The starting design is a 63-residue minibinder, an opening loop followed by two helices, set against a VapC family toxin from a type II toxin-antitoxin system of Armatimonas sp.

Target: MPSYLLDTNIFVHAIRNSTLWQTKIVPLHDPLNTIPACVYSVVTEGELRSLVHQLGWGAAKHTQLQSLLAQIRRLDISTTAILQDYATIDSHCRTSGFTLSKNDLWIAATASALGLTLLTTDKDFDPLDGVFLNRIWIDPT

Starting binder: MKSLRDGITEEEYEYFFREKLKRGVEEYEEGIMTEEELAFYLEPLEEMRKRFLEYKEKRKKKQ

Predicted complex (target, then binder):
Amino acid sequence: MPSYLLDTNIFVHAIRNSTLWQTKIVPLHDPLNTIPACVYSVVTEGELRSLVHQLGWGAAKHTQLQSLLAQIRRLDISTTAILQDYATIDSHCRTSGFTLSKNDLWIAATASALGLTLLTTDKDFDPLDGVFLNRIWIDPT
Amino acid sequence: MKSLRDGITEEEYEYFFREKLKRGVEEYEEGIMTEEELAFYLEPLEEMRKRFLEYKEKRKKKQ
Repeated sequence: MPSYLLDTNIFVHAIRNSTLWQTKIVPLHDPLNTIPACVYSVVTEGELRSLVHQLGWGAAKHTQLQSLLAQIRRLDISTTAILQDYATIDSHCRTSGFTLSKNDLWIAATASALGLTLLTTDKDFDPLDGVFLNRIWIDPT
Repeated sequence: MKSLRDGITEEEYEYFFREKLKRGVEEYEEGIMTEEELAFYLEPLEEMRKRFLEYKEKRKKKQ
């Protein structure tokens, strides 16, 4: 069974206990109860900490997020494998005229280097699926 | 479609695949990965290779 790399919006849906979380994410993938356990990137934590401010989350949601992040293994981005895959993916994106945000590029490189399946609601990773990483896209509509 | 598979040759992909395979085998031989962890690493890698080759074959038939 593949281990999932959880993207930023997956955490947002979990903390909000959104309809998408309840009706699609949990029934299809149950990301908090997988074996092996899911992981997330340090880049994703940076994005989540920024989103706490942008979404106006109060103390309760901030505490829930901190508790959830503490339960899931966080991956650093400093390994040679991740750095090499960052360069490879970035090079092919540039050659093909695709634009990926720097944060998404780091997340993609992490999934690629570690053989993790990316779980995301974001279509920005579509060009990478089946070549640099395997991705599960959750349609948020 | 907007897939990087359109701009990557089979030769380039096989190089990428072989490098990933080498990394996994090296980590297993060094004791960093268990046999089970190596299997979890390799399974999605093989699936991705299969998906890439199938994509390229379908594009040949359309052209």

All structures here are computed, as is every verdict on whether binding rises, falls or holds; nothing is measured.

In the binder's opening loop, Leu4 nestles among target Cys93, Phe98, Pro127 and Phe132. In helix 1, Phe16 rests on target Thr88 and Phe132, while Lys20 and Arg23 form salt bridges with target Asp85. Helix 2 lays Met48, Arg51 and Phe52 along the target's stretch from Asp129 to Asn134. Each step edits the parent, the best design so far.

## Step 1: F16Y/M48I/R51K

The F16Y/M48I/R51K variant is predicted to bind far more tightly than the start, and becomes the parent. Tyr16 keeps the aromatic contact with target Thr88 and Phe132. Branched Ile48 trades target Phe132 for Asn134, retaining Gly130, Val131 and Leu133. Lys51 still hydrogen-bonds to target Asn134 but loses the Asp129 salt bridge. Binder Tyr13 and Arg23 gain hydrogen bonds to the target backbone. A snugger fit is plausible, though no single edit can be credited.

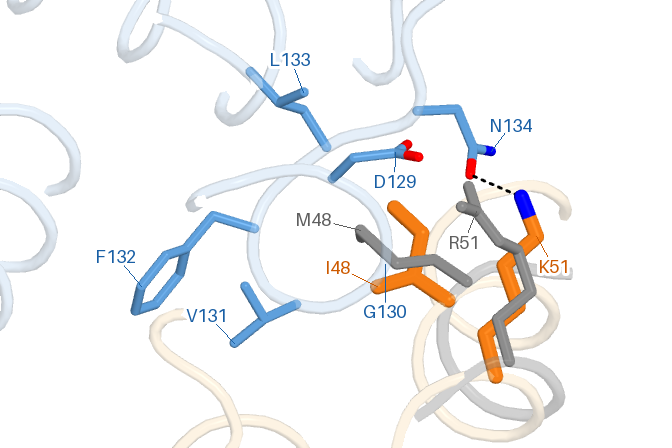
M48I and R51K beside target Asp129 to Asn134, with old side chains gray, new ones orange and target residues blue. Each close-up shows one of several predicted models, with close polar atoms joined by dashes; the text follows the consensus of the predictions, so the two can differ.

## Step 2: G7Y/E19F

Consider G7Y/E19F, which is expected to improve binding and is carried forward. In the opening loop, Gly7 only grazed target Ser96, whereas Tyr7 lies against Ser96 and Phe98. Phe19, in helix 1, merely brushes target Gln84. The added ring at position 7 is the likelier contributor, although the edits are not separated.

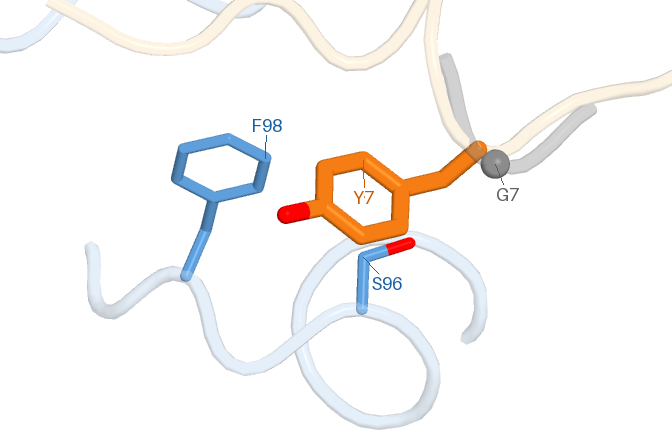
G7Y with target Ser96 and Phe98.

## Step 3: R5Y/Y16L/E47H

The R5Y/Y16L/E47H variant's predicted engagement with the target fades sharply, and the parent stays. No reliable pose emerges, so we know only the old contacts: Arg5 on target Gly130 and Val131, Tyr16 on Thr88 and Phe132, and a hydrogen bond from Glu47 to Asn134. Disturbing any of them could matter.

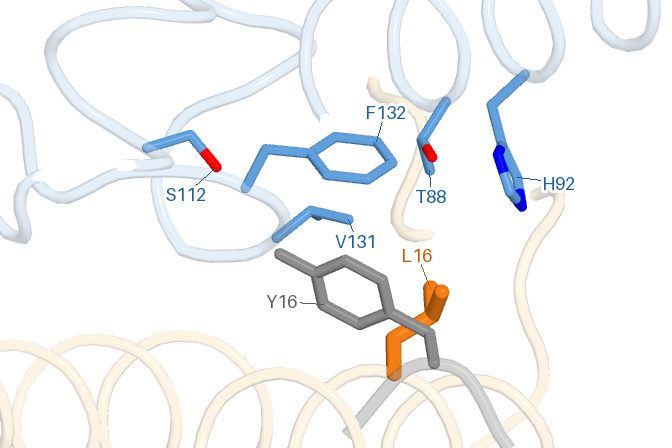
Y16L with target Thr88, His92, Ser112, Val131 and Phe132.

## Step 4: F19V/K51W/F52L

In the F19V/K51W/F52L variant, the modelled association is much weaker than in the parent, which is kept. Its placement is uncertain. Phe19 and Phe52 had little contact, but Lys51 lay on target Gly130 and hydrogen-bonded to Asn134. Bulky tryptophan may suit that polar spot poorly.

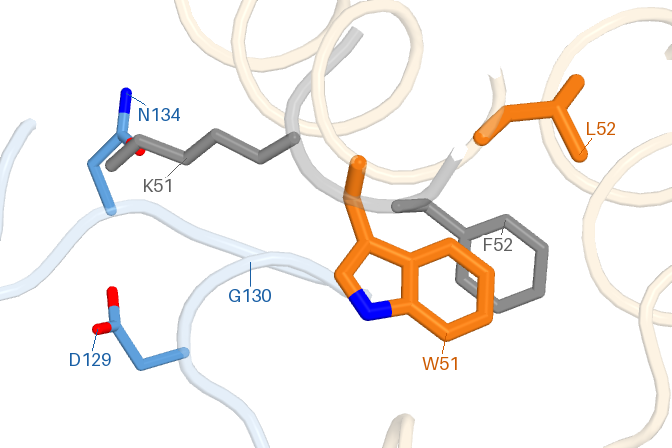
K51W and F52L laid onto the parent's pose, near target Asp129, Gly130 and Asn134.

## Step 5: R5Y/Y13H

With R5Y/Y13H in place, the binder is predicted to bind far worse, and the edits are dropped. Tyr5 scarcely reaches target Val131, where Arg5 covered both it and Gly130. His13 keeps the hydrogen bond to the Val131 backbone but loses the packing. Thinner coverage of this target loop may explain the decline.

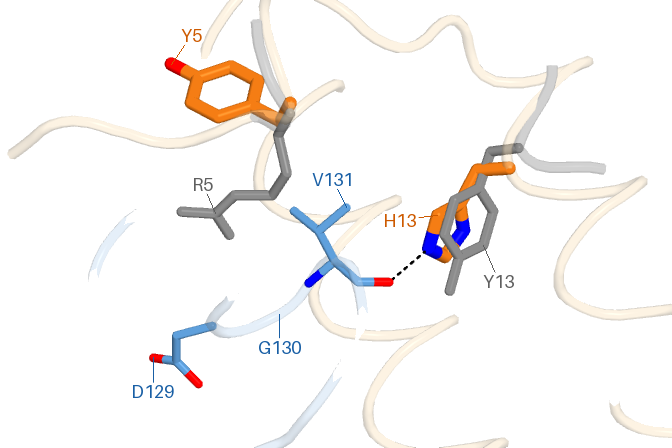
R5Y and Y13H with target Asp129, Gly130 and Val131.

## Step 6: Y7H/F40M/P44T

Bearing Y7H/F40M/P44T, the binder has about the same computed strength, so the parent remains. His7 keeps target Ser96 but lets go of Phe98. In helix 2, Met40 meets target Ser3 instead of Met1, Pro2 and Leu116, and Thr44 adds a hydrogen bond to the backbone of target Gly115. Gains and losses may cancel.

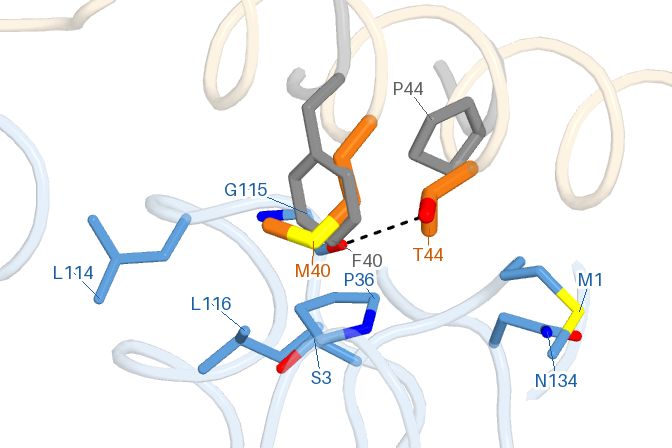
F40M and P44T with target Met1, Ser3, Pro36, Leu114 to Leu116 and Asn134.

## Step 7: R5W/Y7M/I48N

The R5W/Y7M/I48N complex is predicted to be far looser than the parent's, and is set aside. It has no dependable pose. Polar asparagine may be a poor substitute for Ile48 against target Val131 and Leu133, but the edits also remove Arg5 from Val131 and the Tyr7 ring from Phe98.

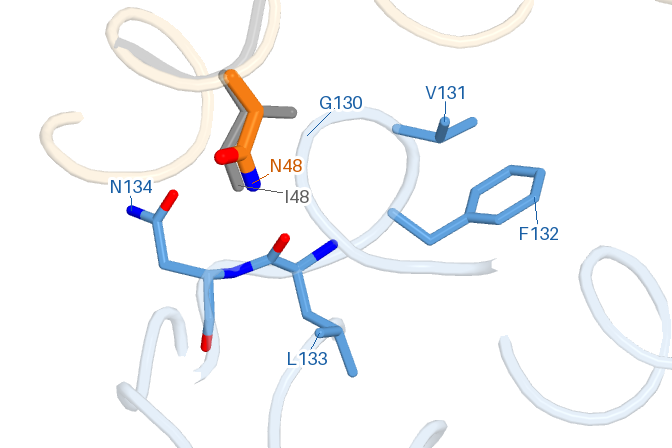
I48N laid onto the parent's pose, beside target Gly130 to Asn134.

## Step 8: M1L/K2A/Y7V

Consider M1L/K2A/Y7V, which greatly worsens predicted binding and is not kept. Leu1 loses the binder's contact with target Asp126. Ala2 hardly reaches target Phe98, and Val7 only skims Ser96. Lys2 and Tyr7 both covered Phe98, so shortening them together probably leaves that ring too exposed.

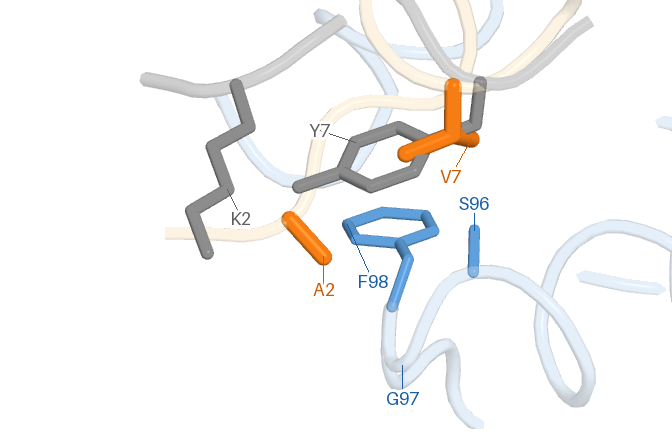
Y7V and K2A with target Ser96, Gly97 and Phe98.

## Step 9: E27A/E36V/Y41K

The E27A/E36V/Y41K variant's engagement is expected to fade, so the parent stands. Glu27 and Glu36 only brushed target Ala81 and Met1, and their replacements make no lasting contact. In helix 2, Tyr41 lay on target Ala113, while Lys41 shifts to Leu114. A charged side chain may suit this nonpolar patch less well than a ring.

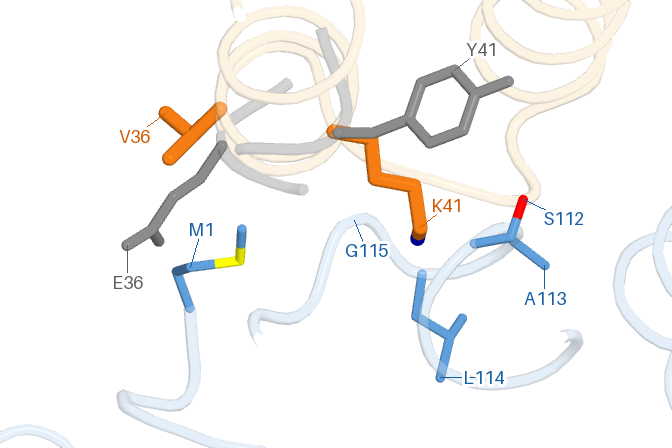
Y41K and E36V with target Met1 and Ser112 to Gly115.

## Step 10: Y7F/K20R/P44L

In the Y7F/K20R/P44L variant, the computed association is far weaker, and the parent is retained. Phe7 preserves contact with target Ser96 and Phe98, and Leu44 extends from Gly115 to Leu116 and Asn134. Arg20 still hydrogen-bonds to target Ser112 and now reaches the Phe132 backbone, but loses the Asp85 salt bridge. That loss is a reasonable suspect: keeping a charge need not keep its pairing.

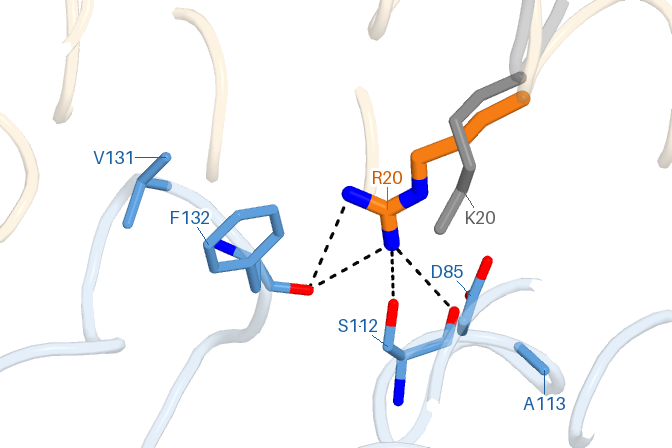
K20R with target Asp85, Ser112, Ala113, Val131 and Phe132.

## Step 11: Y13F/P44N

With Y13F/P44N in place, the binder is predicted to bind about the same, leaving the parent unchanged. Phe13 still rests on target Val131 but has no hydroxyl to bond with its backbone. Asn44 stays on target Gly115 and adds a hydrogen bond to Thr117. Either the hydroxyl matters little or its loss is offset.

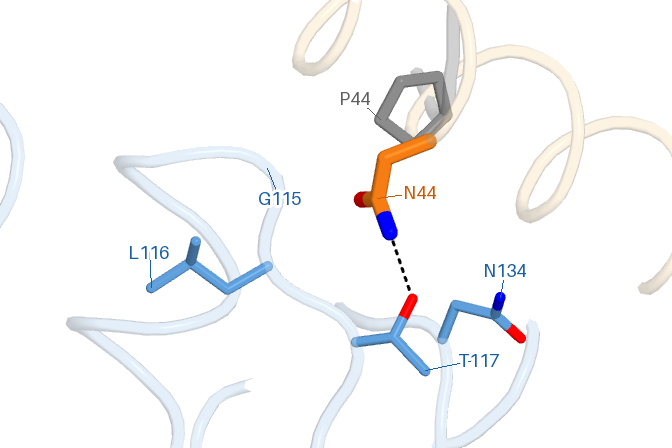
P44N with target Gly115, Leu116, Thr117 and Asn134.

## Step 12: K2R/F40I/P44N

Bearing K2R/F40I/P44N, the binder is modelled as binding more strongly, and becomes the parent. Arg2 keeps target Phe98, and Asn44 keeps Gly115, here without the Thr117 bond. Ile40 moves from target Met1, Pro2 and Leu116 to Ser3. Further along helix 2, Lys51 gains a salt bridge with target Asp129, and Phe52 a backbone hydrogen bond with Gly130. The benefit may come from the helix settling differently, though Lys51 made that bridge in step 6 without a net gain.

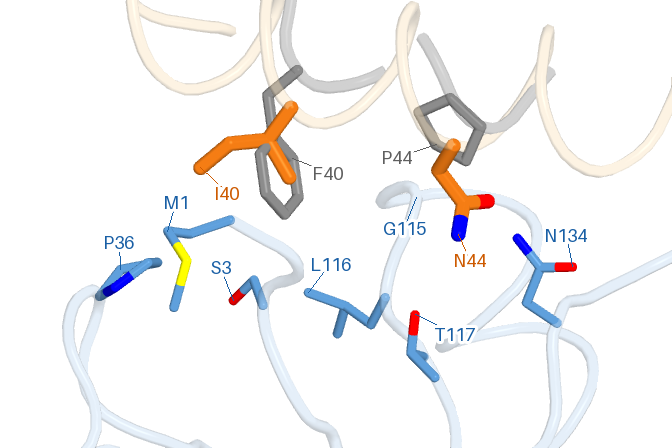
F40I and P44N with target Met1, Ser3, Pro36, Gly115 to Thr117 and Asn134.

## Step 13: E37Q/K50R/K58R

The E37Q/K50R/K58R complex is predicted to be about as tight as the parent's, and is not adopted. Neutral Gln37 gives up the salt bridge that Glu37 made with target Arg73, suggesting that this pairing is dispensable. Positions 50 and 58 in helix 2 have no lasting target contact before or after.

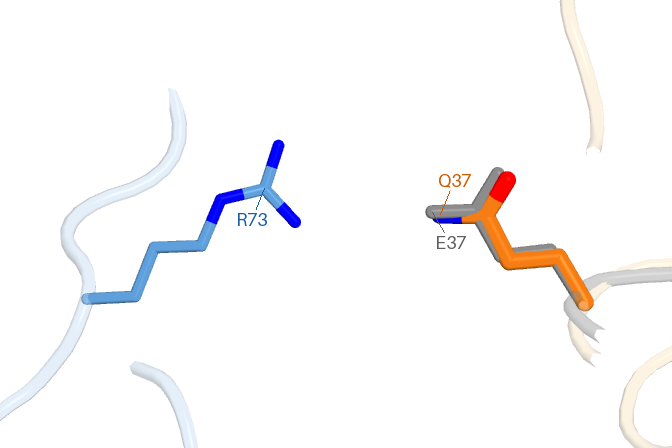
E37Q with target Arg73.

## Step 14: I8V/K20R/I40Q

Consider I8V/K20R/I40Q, which is expected to worsen binding greatly and is discarded. Smaller Val8 leaves target His92 and Phe132 for Val131, and Gln40 moves from target Ser3 to Met1 and Pro2. Arg20 bonds to the target's Phe132 backbone but loses both Asp85 and Ser112. The echo of step 10 suggests that lysine fits better, although K20R never appears alone.

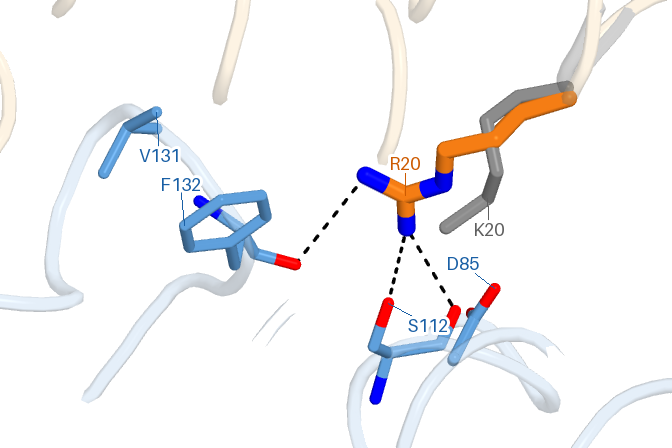
K20R with target Asp85, Ser112, Val131 and Phe132.

## Step 15: I32E/E37Q/K61L

The I32E/E37Q/K61L variant's predicted engagement falls steeply, with no trustworthy pose, and the parent stays. Ile32, between the helices, and Lys61, near the binder's end, had no stable target contact. E37Q, opposite target Arg73, was tolerated in step 13. The contacts do not explain this result; an effect on the binder's own fold is possible.

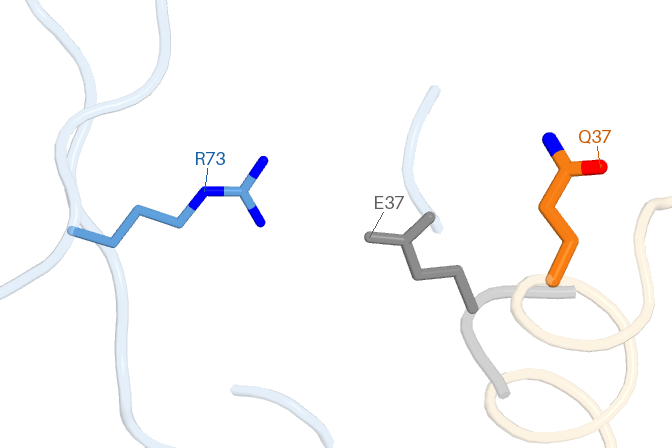
E37Q laid onto the parent's pose, near target Arg73.

## Step 16: Y16L/R23M/E47P

In the Y16L/R23M/E47P variant, the modelled association is much weaker, so the parent is kept. Leu16 loses target Thr88 and Phe132. Uncharged Met23 forfeits the salt bridge with target Asp85 and the hydrogen bonds to Ala81 and Gln84. Pro47 touches target Asn134, but proline may distort helix 2. Each edit is a plausible liability.

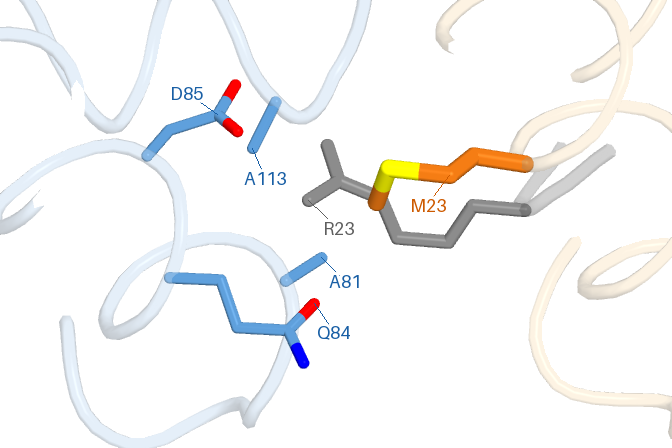
R23M with target Ala81, Gln84, Asp85 and Ala113.

## Step 17: L4E/R5K/F19Q

With L4E/R5K/F19Q in place, the binder is predicted to bind worse, and the edits are dropped. Glu4 retains target Phe98 and Pro127 but loses His92, Cys93, Phe132 and the backbone hydrogen bond to Pro127. A carboxylate probably suits this largely nonpolar pocket poorly. Lys5 keeps target Val131 and bonds to the Asp129 backbone, while Gln19 loses a faint contact with target Gln84.

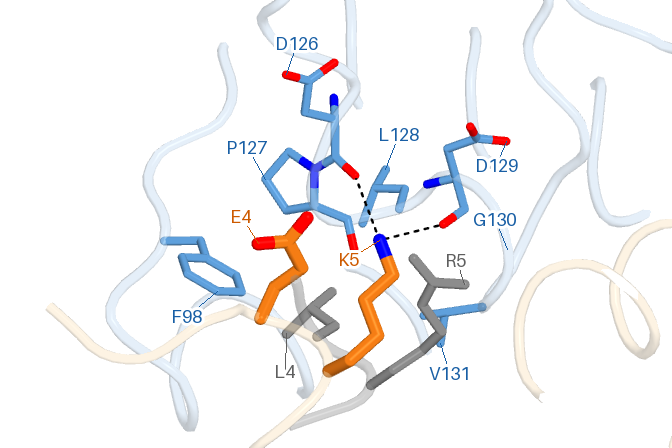
L4E and R5K with target Phe98 and Asp126 to Val131.

## Step 18: Y13F/E43N/K50R

Bearing Y13F/E43N/K50R, the binder has essentially unchanged computed strength, and the parent remains. Phe13 rests on target Val131 just as Tyr13 did, again suggesting that the hydroxyl is optional. Asn43 loses only a glancing contact with target Met1, and position 50 stays clear of the target.

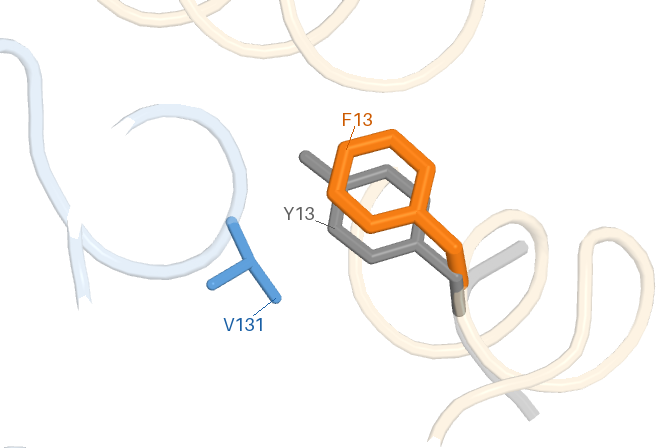
Y13F with target Val131.

## What this target wants

The best design comes from step 12 and is predicted to bind far better than the start, with a confidently modelled interface. It carries K2R/G7Y/F16Y/E19F/F40I/P44N/M48I/R51K.

Final binder: MRSLRDYITEEEYEYYFRFKLKRGVEEYEEGIMTEEELAIYLENLEEIRKKFLEYKEKRKKKQ

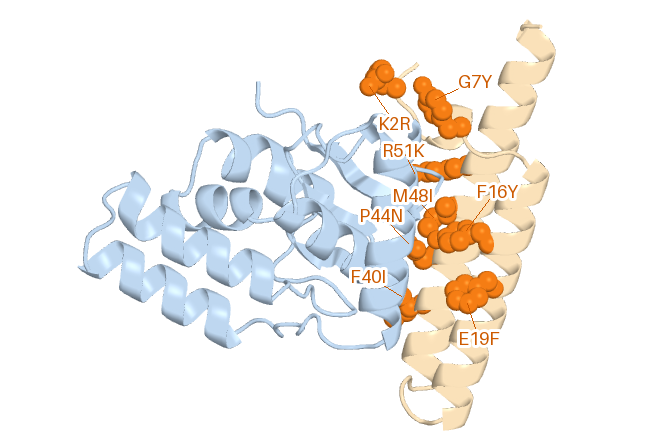
The final complex, with the target pale blue, the binder pale orange and side chains that differ from the start as orange spheres.

Because the edits came in groups, single-position preferences are inferences. In the opening loop, the predictions favor nonpolar Leu4 and Ile8 against target His92 and Phe132, Arg5 across Gly130 and Val131, and a long side chain at position 2 with Tyr7 covering Phe98.

In helix 1, they favor tyrosine or phenylalanine at 13 on target Val131, Tyr16 on Thr88 and Phe132, and Lys20 and Arg23 paired with Asp85. In helix 2, they favor Tyr41 on target Ala113 and Leu114, Ile48 on Val131 and Leu133, and Lys51 by Asp129 and Asn134. Ile40 and Asn44 belong to the best combination, though methionine and threonine are tolerated there, and positions 43, 50 and 58 appear permissive.

The predictions discourage a charge at binder position 4 or 41, aromatics at 5, leucine at 16, arginine at 20, loss of the charge at 23, asparagine at 48, tryptophan at 51, and shortening positions 2 and 7 together.